# Designing a minibinder against an archaeal putative nickel-responsive regulator

A surface made largely of β-strands poses a mixed chemical problem: backbone groups need hydrogen-bond partners, while nonpolar side chains need cover from water. The site on this target, a putative nickel-responsive regulator from Archaea, was such a surface, with histidines and charged residues alongside. All structures and binding effects described here were computed, and none should be taken as an experimental result.

Target sequence: MSKPDAVARVSVSLPPGLLEKFDRVAGETGFKDRSKALQLSMRNFIAEEESVHTAGSITGALLVIYNHETRGIDARLTDLEHDNRKIIASSTHMHLGPSHCLKVLVVRGRVREVRGFEKQLRNLKGIMQLKLSFLKTESD

Starting binder sequence: MKEKDKKEWRKELRKKAKEQAKKLGGSVEFKDDTNDIDFDPDNDKLNESKIISFALTLAKFTIAFLLEKDKQ

The 72-residue binder initially laid its second strand along target residues S91 to H95 and its second helix across target L63, M94 and V106. Each variant was compared with the parent sequence, the best design up to that point. Substitutions always refer to the binder.

## 1. Positions 48 and 58

The first variant changed E to L at position 48 and L to V at position 58, both in the second helix. E48 had hydrogen-bonded to target Q129, and L58 had rested on target M94. The pair was predicted to be very harmful, and no reliable binding arrangement emerged. Leucine cannot form that side-chain hydrogen bond, and valine is shorter and less suited to helices, so either could have contributed.

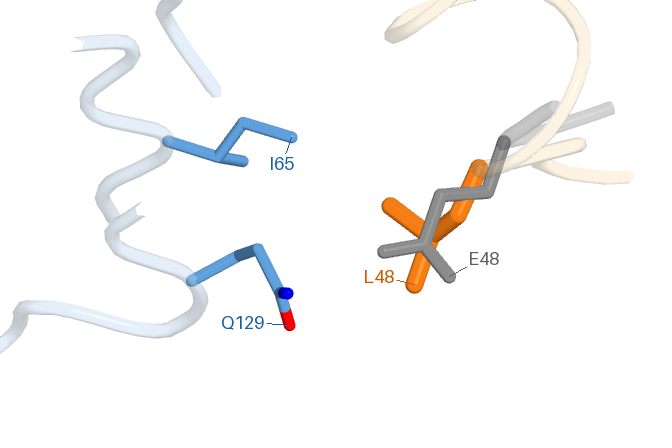
E to L at position 48 near target I65 and Q129, with the old side chain gray, the new one orange and target residues blue. The close-ups each come from a single predicted structure, whose polar contacts are dashed; the description keeps to bonds found in a majority of the models.

## 2. Positions 36 and 46

D to P at position 36 came with L to F at position 46. D36, in the second strand, had lain against target H93 and hydrogen-bonded to it; loop residue L46 had no consistent partner. This variant was expected to be a much weaker binder. Its placement was uncertain, possibly because proline restricts the backbone and distorts strands.

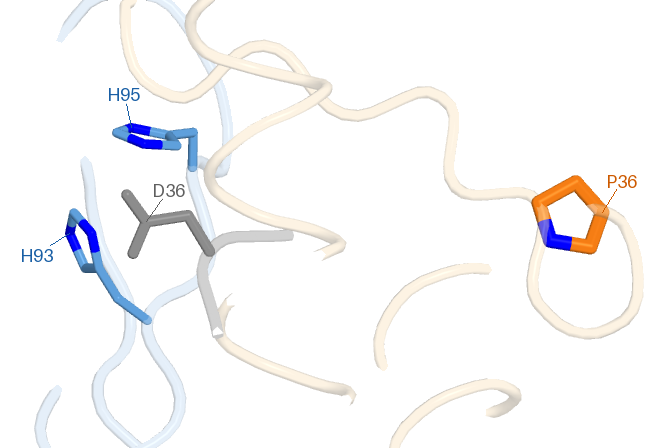
D to P at position 36, with target H93 and H95.

## 3. Positions 13, 35 and 60

The substitutions were L to Y at position 13, N to S at position 35 and K to Q at position 60. L13, in the first helix, had grazed target T92, N35 had hydrogen-bonded to the backbone of target S91 and H93, and K60 had leaned on target L135. Together they were predicted to be strongly harmful. With no dependable complex to inspect, the cause remained unclear.

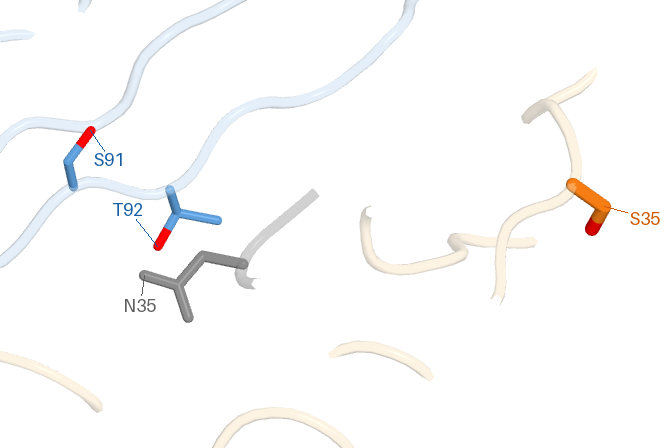
N to S at position 35, beside target S91 and T92.

## 4. Positions 37 and 62

This variant combined I to L at position 37 with T to A at position 62. I37 had covered target T92 and M94 while pairing its backbone with target H93 and H95; T62 had touched target V106. A much weaker binder was expected, and the chains found no convincing fit. Both substitutions removed a β-branched side chain, which may have loosened the strand or left a gap beneath the helix.

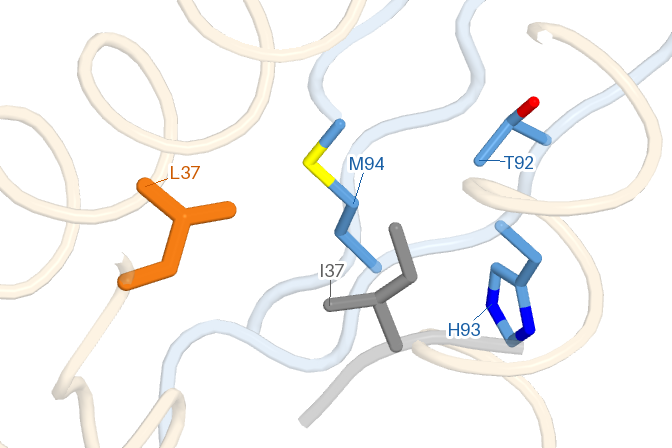
I to L at position 37, with target T92, H93 and M94.

## 5. Positions 13, 58 and 62

Three side chains grew: L to F at position 13, L to F at position 58 and T to M at position 62. The originals had met target T92 (lightly), M94 and V106, respectively. The combination was predicted to be very harmful and could not be placed with confidence. Crowding between the helix and the target's sheet was a plausible cause.

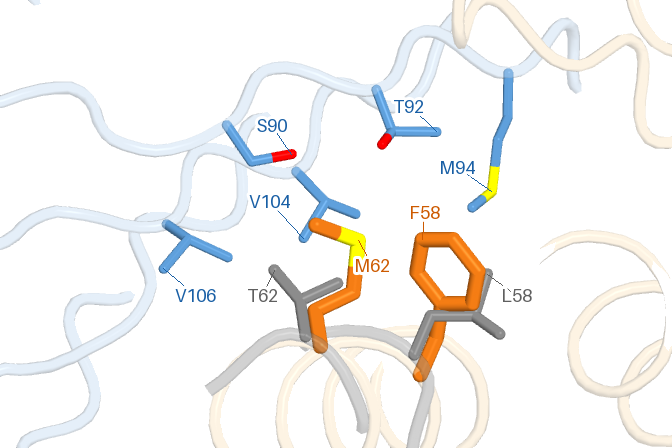
L to F at position 58 and T to M at position 62, near target S90, T92, M94, V104 and V106.

## 6. Positions 13 and 38

L to F at position 13 returned, now with D to E at position 38. L13 had skimmed target T92, and D38, in the second strand, had rested against target H95. The variant was expected to be a stronger binder and became the parent sequence.

F13 and E38 touched those same partners only lightly. Elsewhere, binder E48, A55 and L56 gained packing on target L96, M94 and F134, respectively, while some hydrogen bonds to target H93 and H95 disappeared. Better seating of the helix may have outweighed that loss. F13 was evidently tolerable, which cast suspicion on positions 58 and 62 in variant 5.

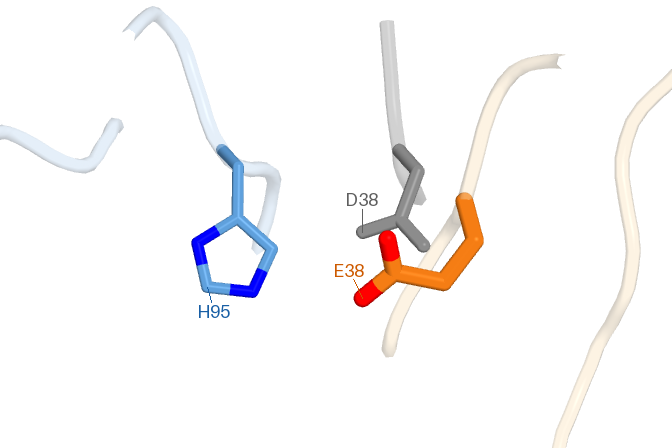
D to E at position 38, next to target H95.

## 7. Positions 55 and 68

In the second helix, A to G at position 55 accompanied E to K at position 68. A55 had sat on target M94, whereas E68 had no regular contact. The pair was predicted to be harmless but no real gain, so the parent sequence stayed. G55 brushed target L63, L102 and V104, and K68 remained free. Binder I37 regained its backbone bond to target H95 while W9 left target S90, among other exchanges that perhaps cancelled out.

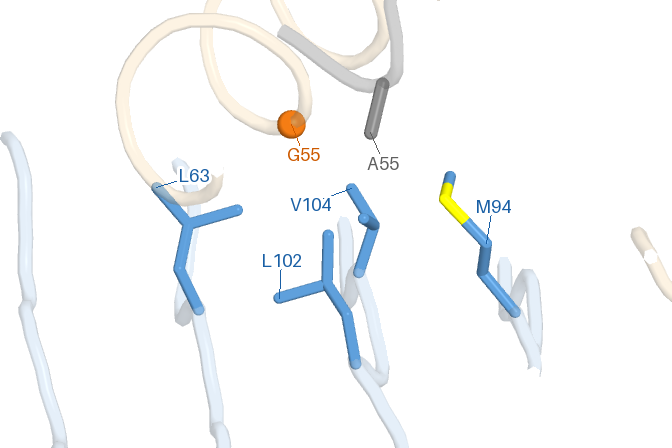
A to G at position 55, among target L63, M94, L102 and V104.

## 8. Positions 1, 38 and 51

The changes were M to L at position 1, E to S at position 38 and I to S at position 51. M1 had touched target A89, E38 had grazed target H95, and I51, in the second helix, had covered target M94 and L96. This was expected to be a far weaker binder. L1 had no steady partner, S38 still grazed H95, and S51 kept only L96. A small polar group probably shielded this greasy patch poorly, although its effect was not isolated.

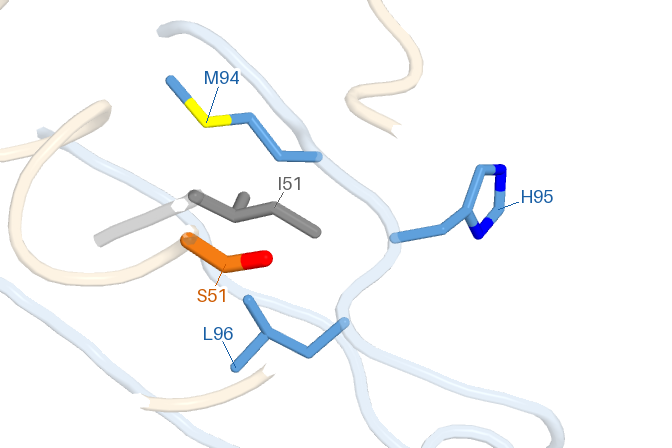
I to S at position 51, near target M94, H95 and L96.

## 9. Positions 37, 38 and 54

I to D at position 37 was joined by E to Y at position 38 and F to I at position 54. I37 had packed against target T92 and M94 and paired with target H93; E38 had skimmed target H95; F54 had also lain on M94. The set was predicted to be severely harmful, leaving no trustworthy complex. Burying aspartate's charge against methionine was a likely penalty.

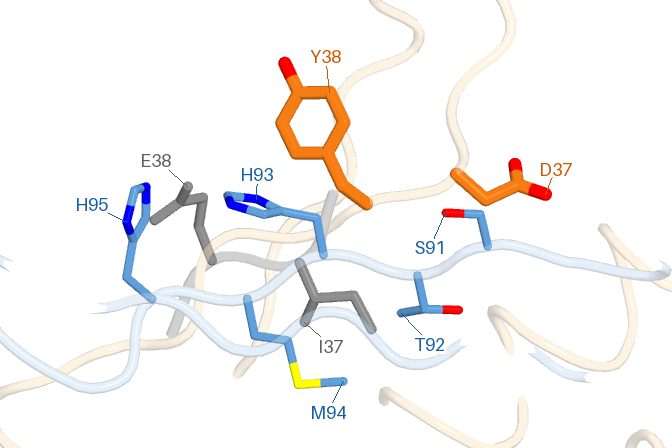
I to D at position 37 and E to Y at position 38, along target S91 to H95.

## 10. Positions 35, 48 and 55

This variant carried N to A at position 35, E to R at position 48 and A to G at position 55. N35 had hydrogen-bonded to the backbone of target S91, E48 had touched target L96 and hydrogen-bonded to target H100, and A55 had rested on target M94. The three were predicted to be helpful and were carried forward.

The binder shifted. A35 met target M94 and paired with the backbone of target H95, while G55 lightly touched target L63, L102 and V104. R48 lay along target I65, M128 and Q129, hydrogen-bonding to the M128 backbone. Arginine's long chain and polar tip may have suited that mixed surface, but no single substitution could be credited.

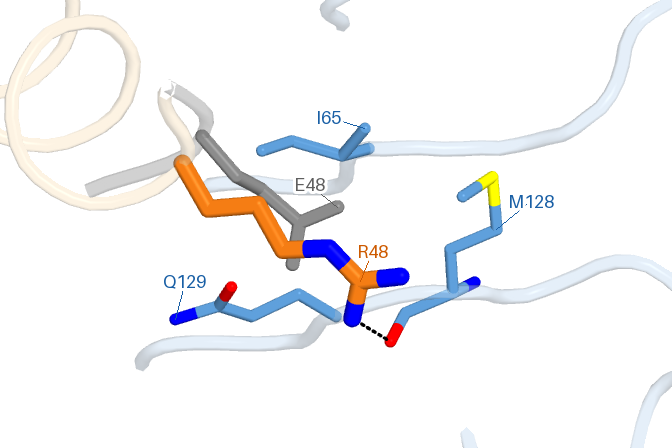
E to R at position 48, with target I65, M128 and Q129.

## 11. Positions 13 and 59

F to T at position 13 was paired with A to S at position 59. F13 now lay on target T92 and M94, and A59, in the second helix, on target A61. The resulting design was expected to be a much weaker binder, with no well-defined position on the target. Shrinking the aromatic residue and adding a hydroxyl at a nonpolar contact could each have weakened packing.

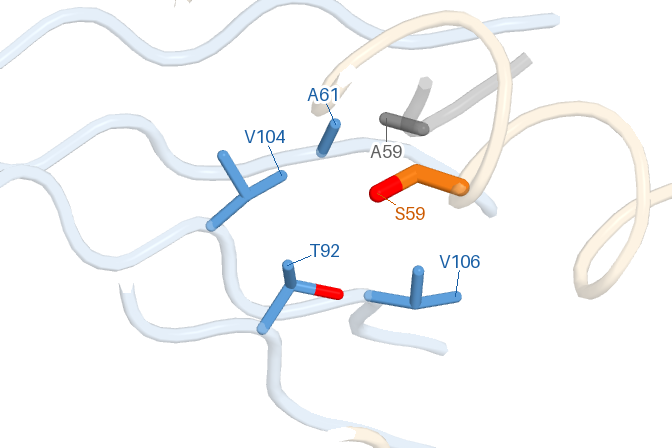
A to S at position 59, near target A61, T92, V104 and V106.

## 12. Positions 33 and 54

Next came D to N at position 33, in the loop before the second strand, and F to L at position 54. D33 had no lasting contact, while F54 had covered target M94 and L102. A stronger binder was expected, and this variant replaced the parent sequence.

The binder moved again. N33 hydrogen-bonded to the backbone of target A89, and both N33 and A35 paired their backbones with target S91. L54 kept M94, binder W9 returned to target S90, and F13 largely withdrew. Asparagine can donate a hydrogen bond where aspartate normally cannot, which may have anchored the strand's end, though the smaller L54 could also have eased the shift.

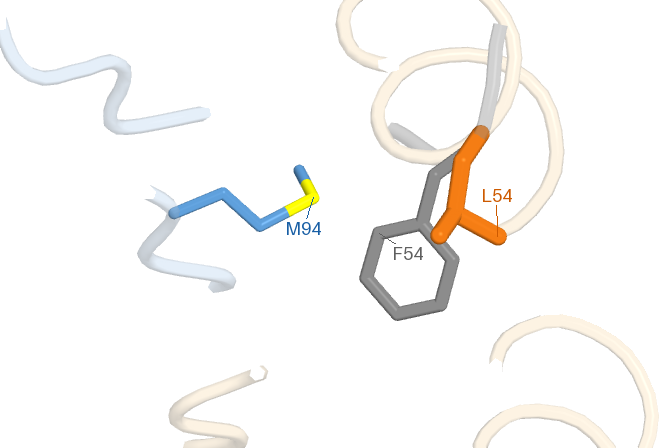
F to L at position 54, against target M94.

## 13. Positions 63 and 67

Late in the second helix, the substitutions were I to A at position 63 and L to A at position 67. I63 had covered target T59, G60 and V106, and L67 had touched target K136. The trimming was predicted to be harmless, without improving on the parent sequence, which was kept. A63 met target L135 and A67 retained K136. Binder T62 gained a hydrogen bond to target S90, and binder D70 no longer sat near the like-charged target E138, perhaps offsetting the lost bulk.

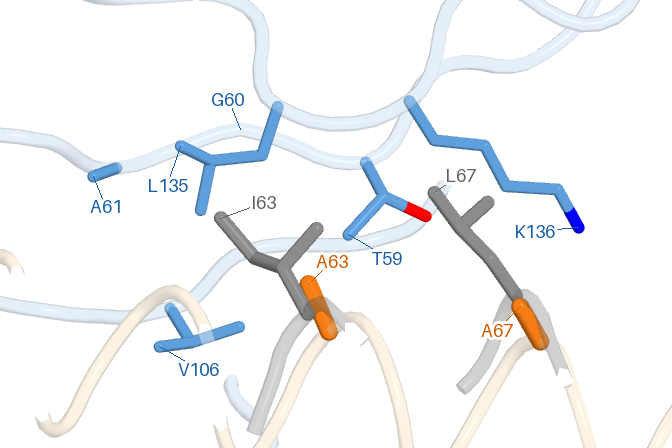
I to A at position 63 and L to A at position 67, with target T59, G60, A61, V106, L135 and K136.

## 14. Positions 39, 51 and 56

This set comprised F to M at position 39, I to N at position 51 and L to A at position 56. Loop residue F39 and I51 had shared target M94, I51 also reached target L96, and L56 had grazed target L63. It was predicted to be very harmful, and no credible complex formed. As in variant 8, a polar residue at position 51 may have spoiled the hydrophobic cover.

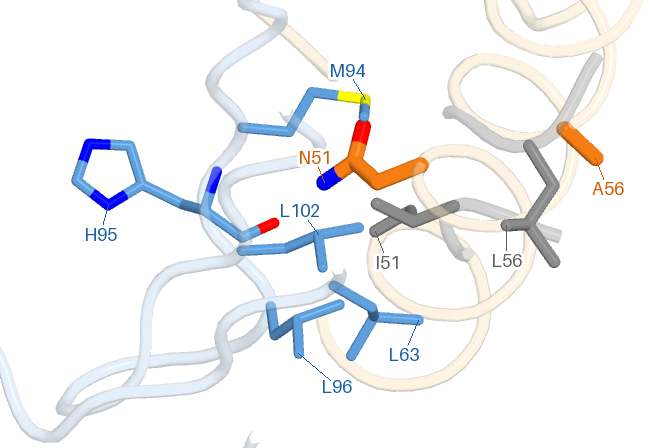
I to N at position 51 and L to A at position 56, near target L63, M94, H95, L96 and L102.

## 15. Positions 13, 33 and 39

F to R at position 13 came with N to Y at position 33 and F to Y at position 39. F13 had brushed target S90 and T92, N33 had bonded to target A89 and S91, and F39 had rested on target M94. The variant was expected to be a far weaker binder, and its orientation was unresolved. Losing the asparagine amide or adding polar groups near nonpolar packing could have been responsible.

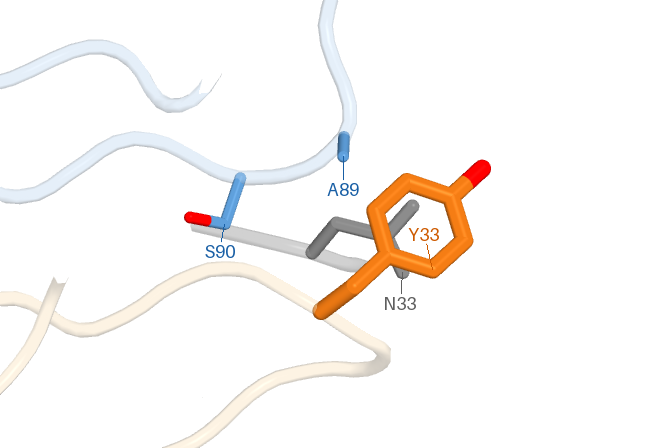
N to Y at position 33, beside target A89 and S90.

## 16. Positions 39, 48 and 66

Here F to M at position 39 accompanied R to D at position 48 and L to F at position 66. The old residues had packed against target M94, L96 and R108, respectively. These substitutions were predicted to be strongly harmful and gave no reliable fit. Short, charged aspartate probably covered L96 poorly, but M39 had also been present in variant 14.

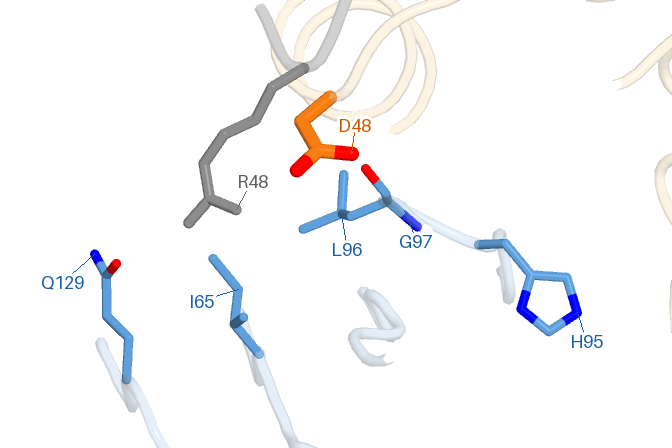
R to D at position 48, with target I65, H95, L96, G97 and Q129.

## 17. Positions 37 and 48

I to P at position 37 was combined with R to M at position 48. I37 had covered target T92 and M94 and paired with target H93; R48 had lain on target L96. A much weaker binder was expected, with no clear docking arrangement. Proline lacks the amide hydrogen used in strand pairing, making it the likelier culprit.

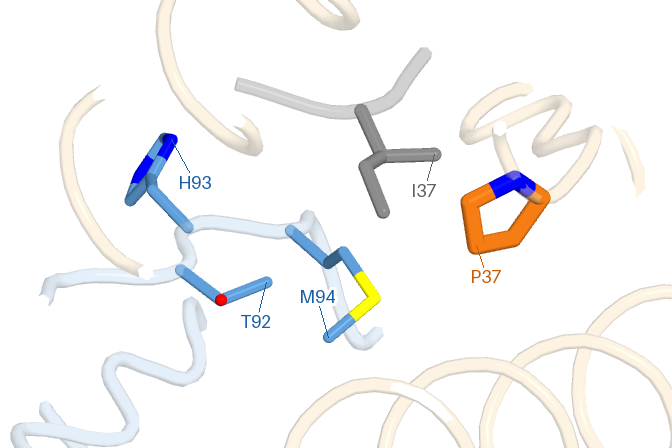
I to P at position 37, along target T92, H93 and M94.

## 18. Positions 13 and 33

The substitutions were F to Q at position 13 and N to D at position 33. F13 had lightly touched target S90 and T92, and N33 had hydrogen-bonded to the backbone of target A89 and S91. The pair was predicted to be very harmful, and the binder could not be confidently located. Aspartate removed a hydrogen-bond donor, but earlier parents had accommodated it, so glutamine may also have disturbed packing around the first helix.

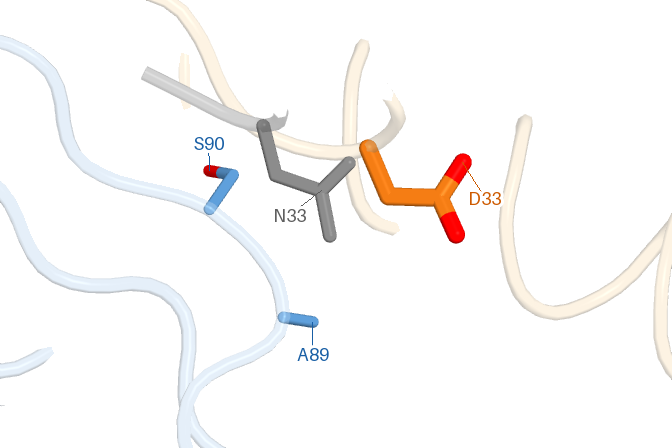
N to D at position 33, near target A89 and S90.

## What the predictions favored

The best design was variant 12, which had a confidently modelled interface and was expected to be a much stronger binder than the start. It carried F13, N33, A35, E38, R48, L54 and G55.

Final binder sequence: MKEKDKKEWRKEFRKKAKEQAKKLGGSVEFKDNTADIEFDPDNDKLNRSKIISLGLTLAKFTIAFLLEKDKQ

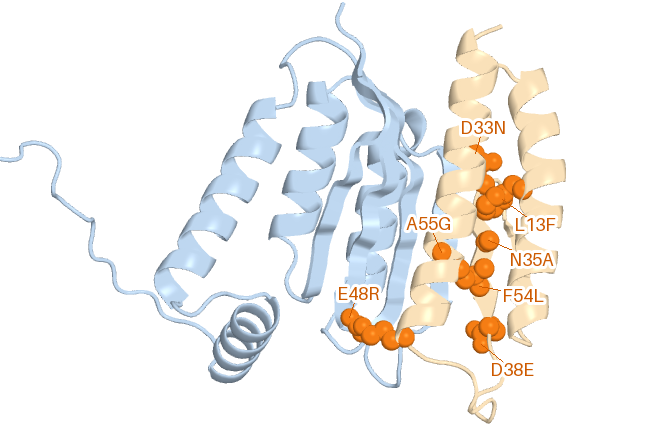
The final complex, with the target pale blue, the binder pale orange and side chains that differ from the start as orange spheres.

The predictions favored a binder strand paired with target S91 and H93, with asparagine at position 33 bonding to the backbone of target A89, alanine at 35 and aspartate at 36 beside target H93. They also favored hydrophobic cover over target M94 and L96, supplied by binder I37, F39, I51 and L54, with long-chained R48 alongside. Farther along the helix, binder T62 met target V106 and binder D70 formed a salt bridge with target R108, while positions 63 and 67 tolerated alanine.

Variants predicted to bind much more weakly included those with proline in the pairing strand, any tested replacement of I37, F39 or T62, or polar residues at binder positions 13 and 51. Because substitutions always came in groups, these were patterns to avoid rather than isolated effects.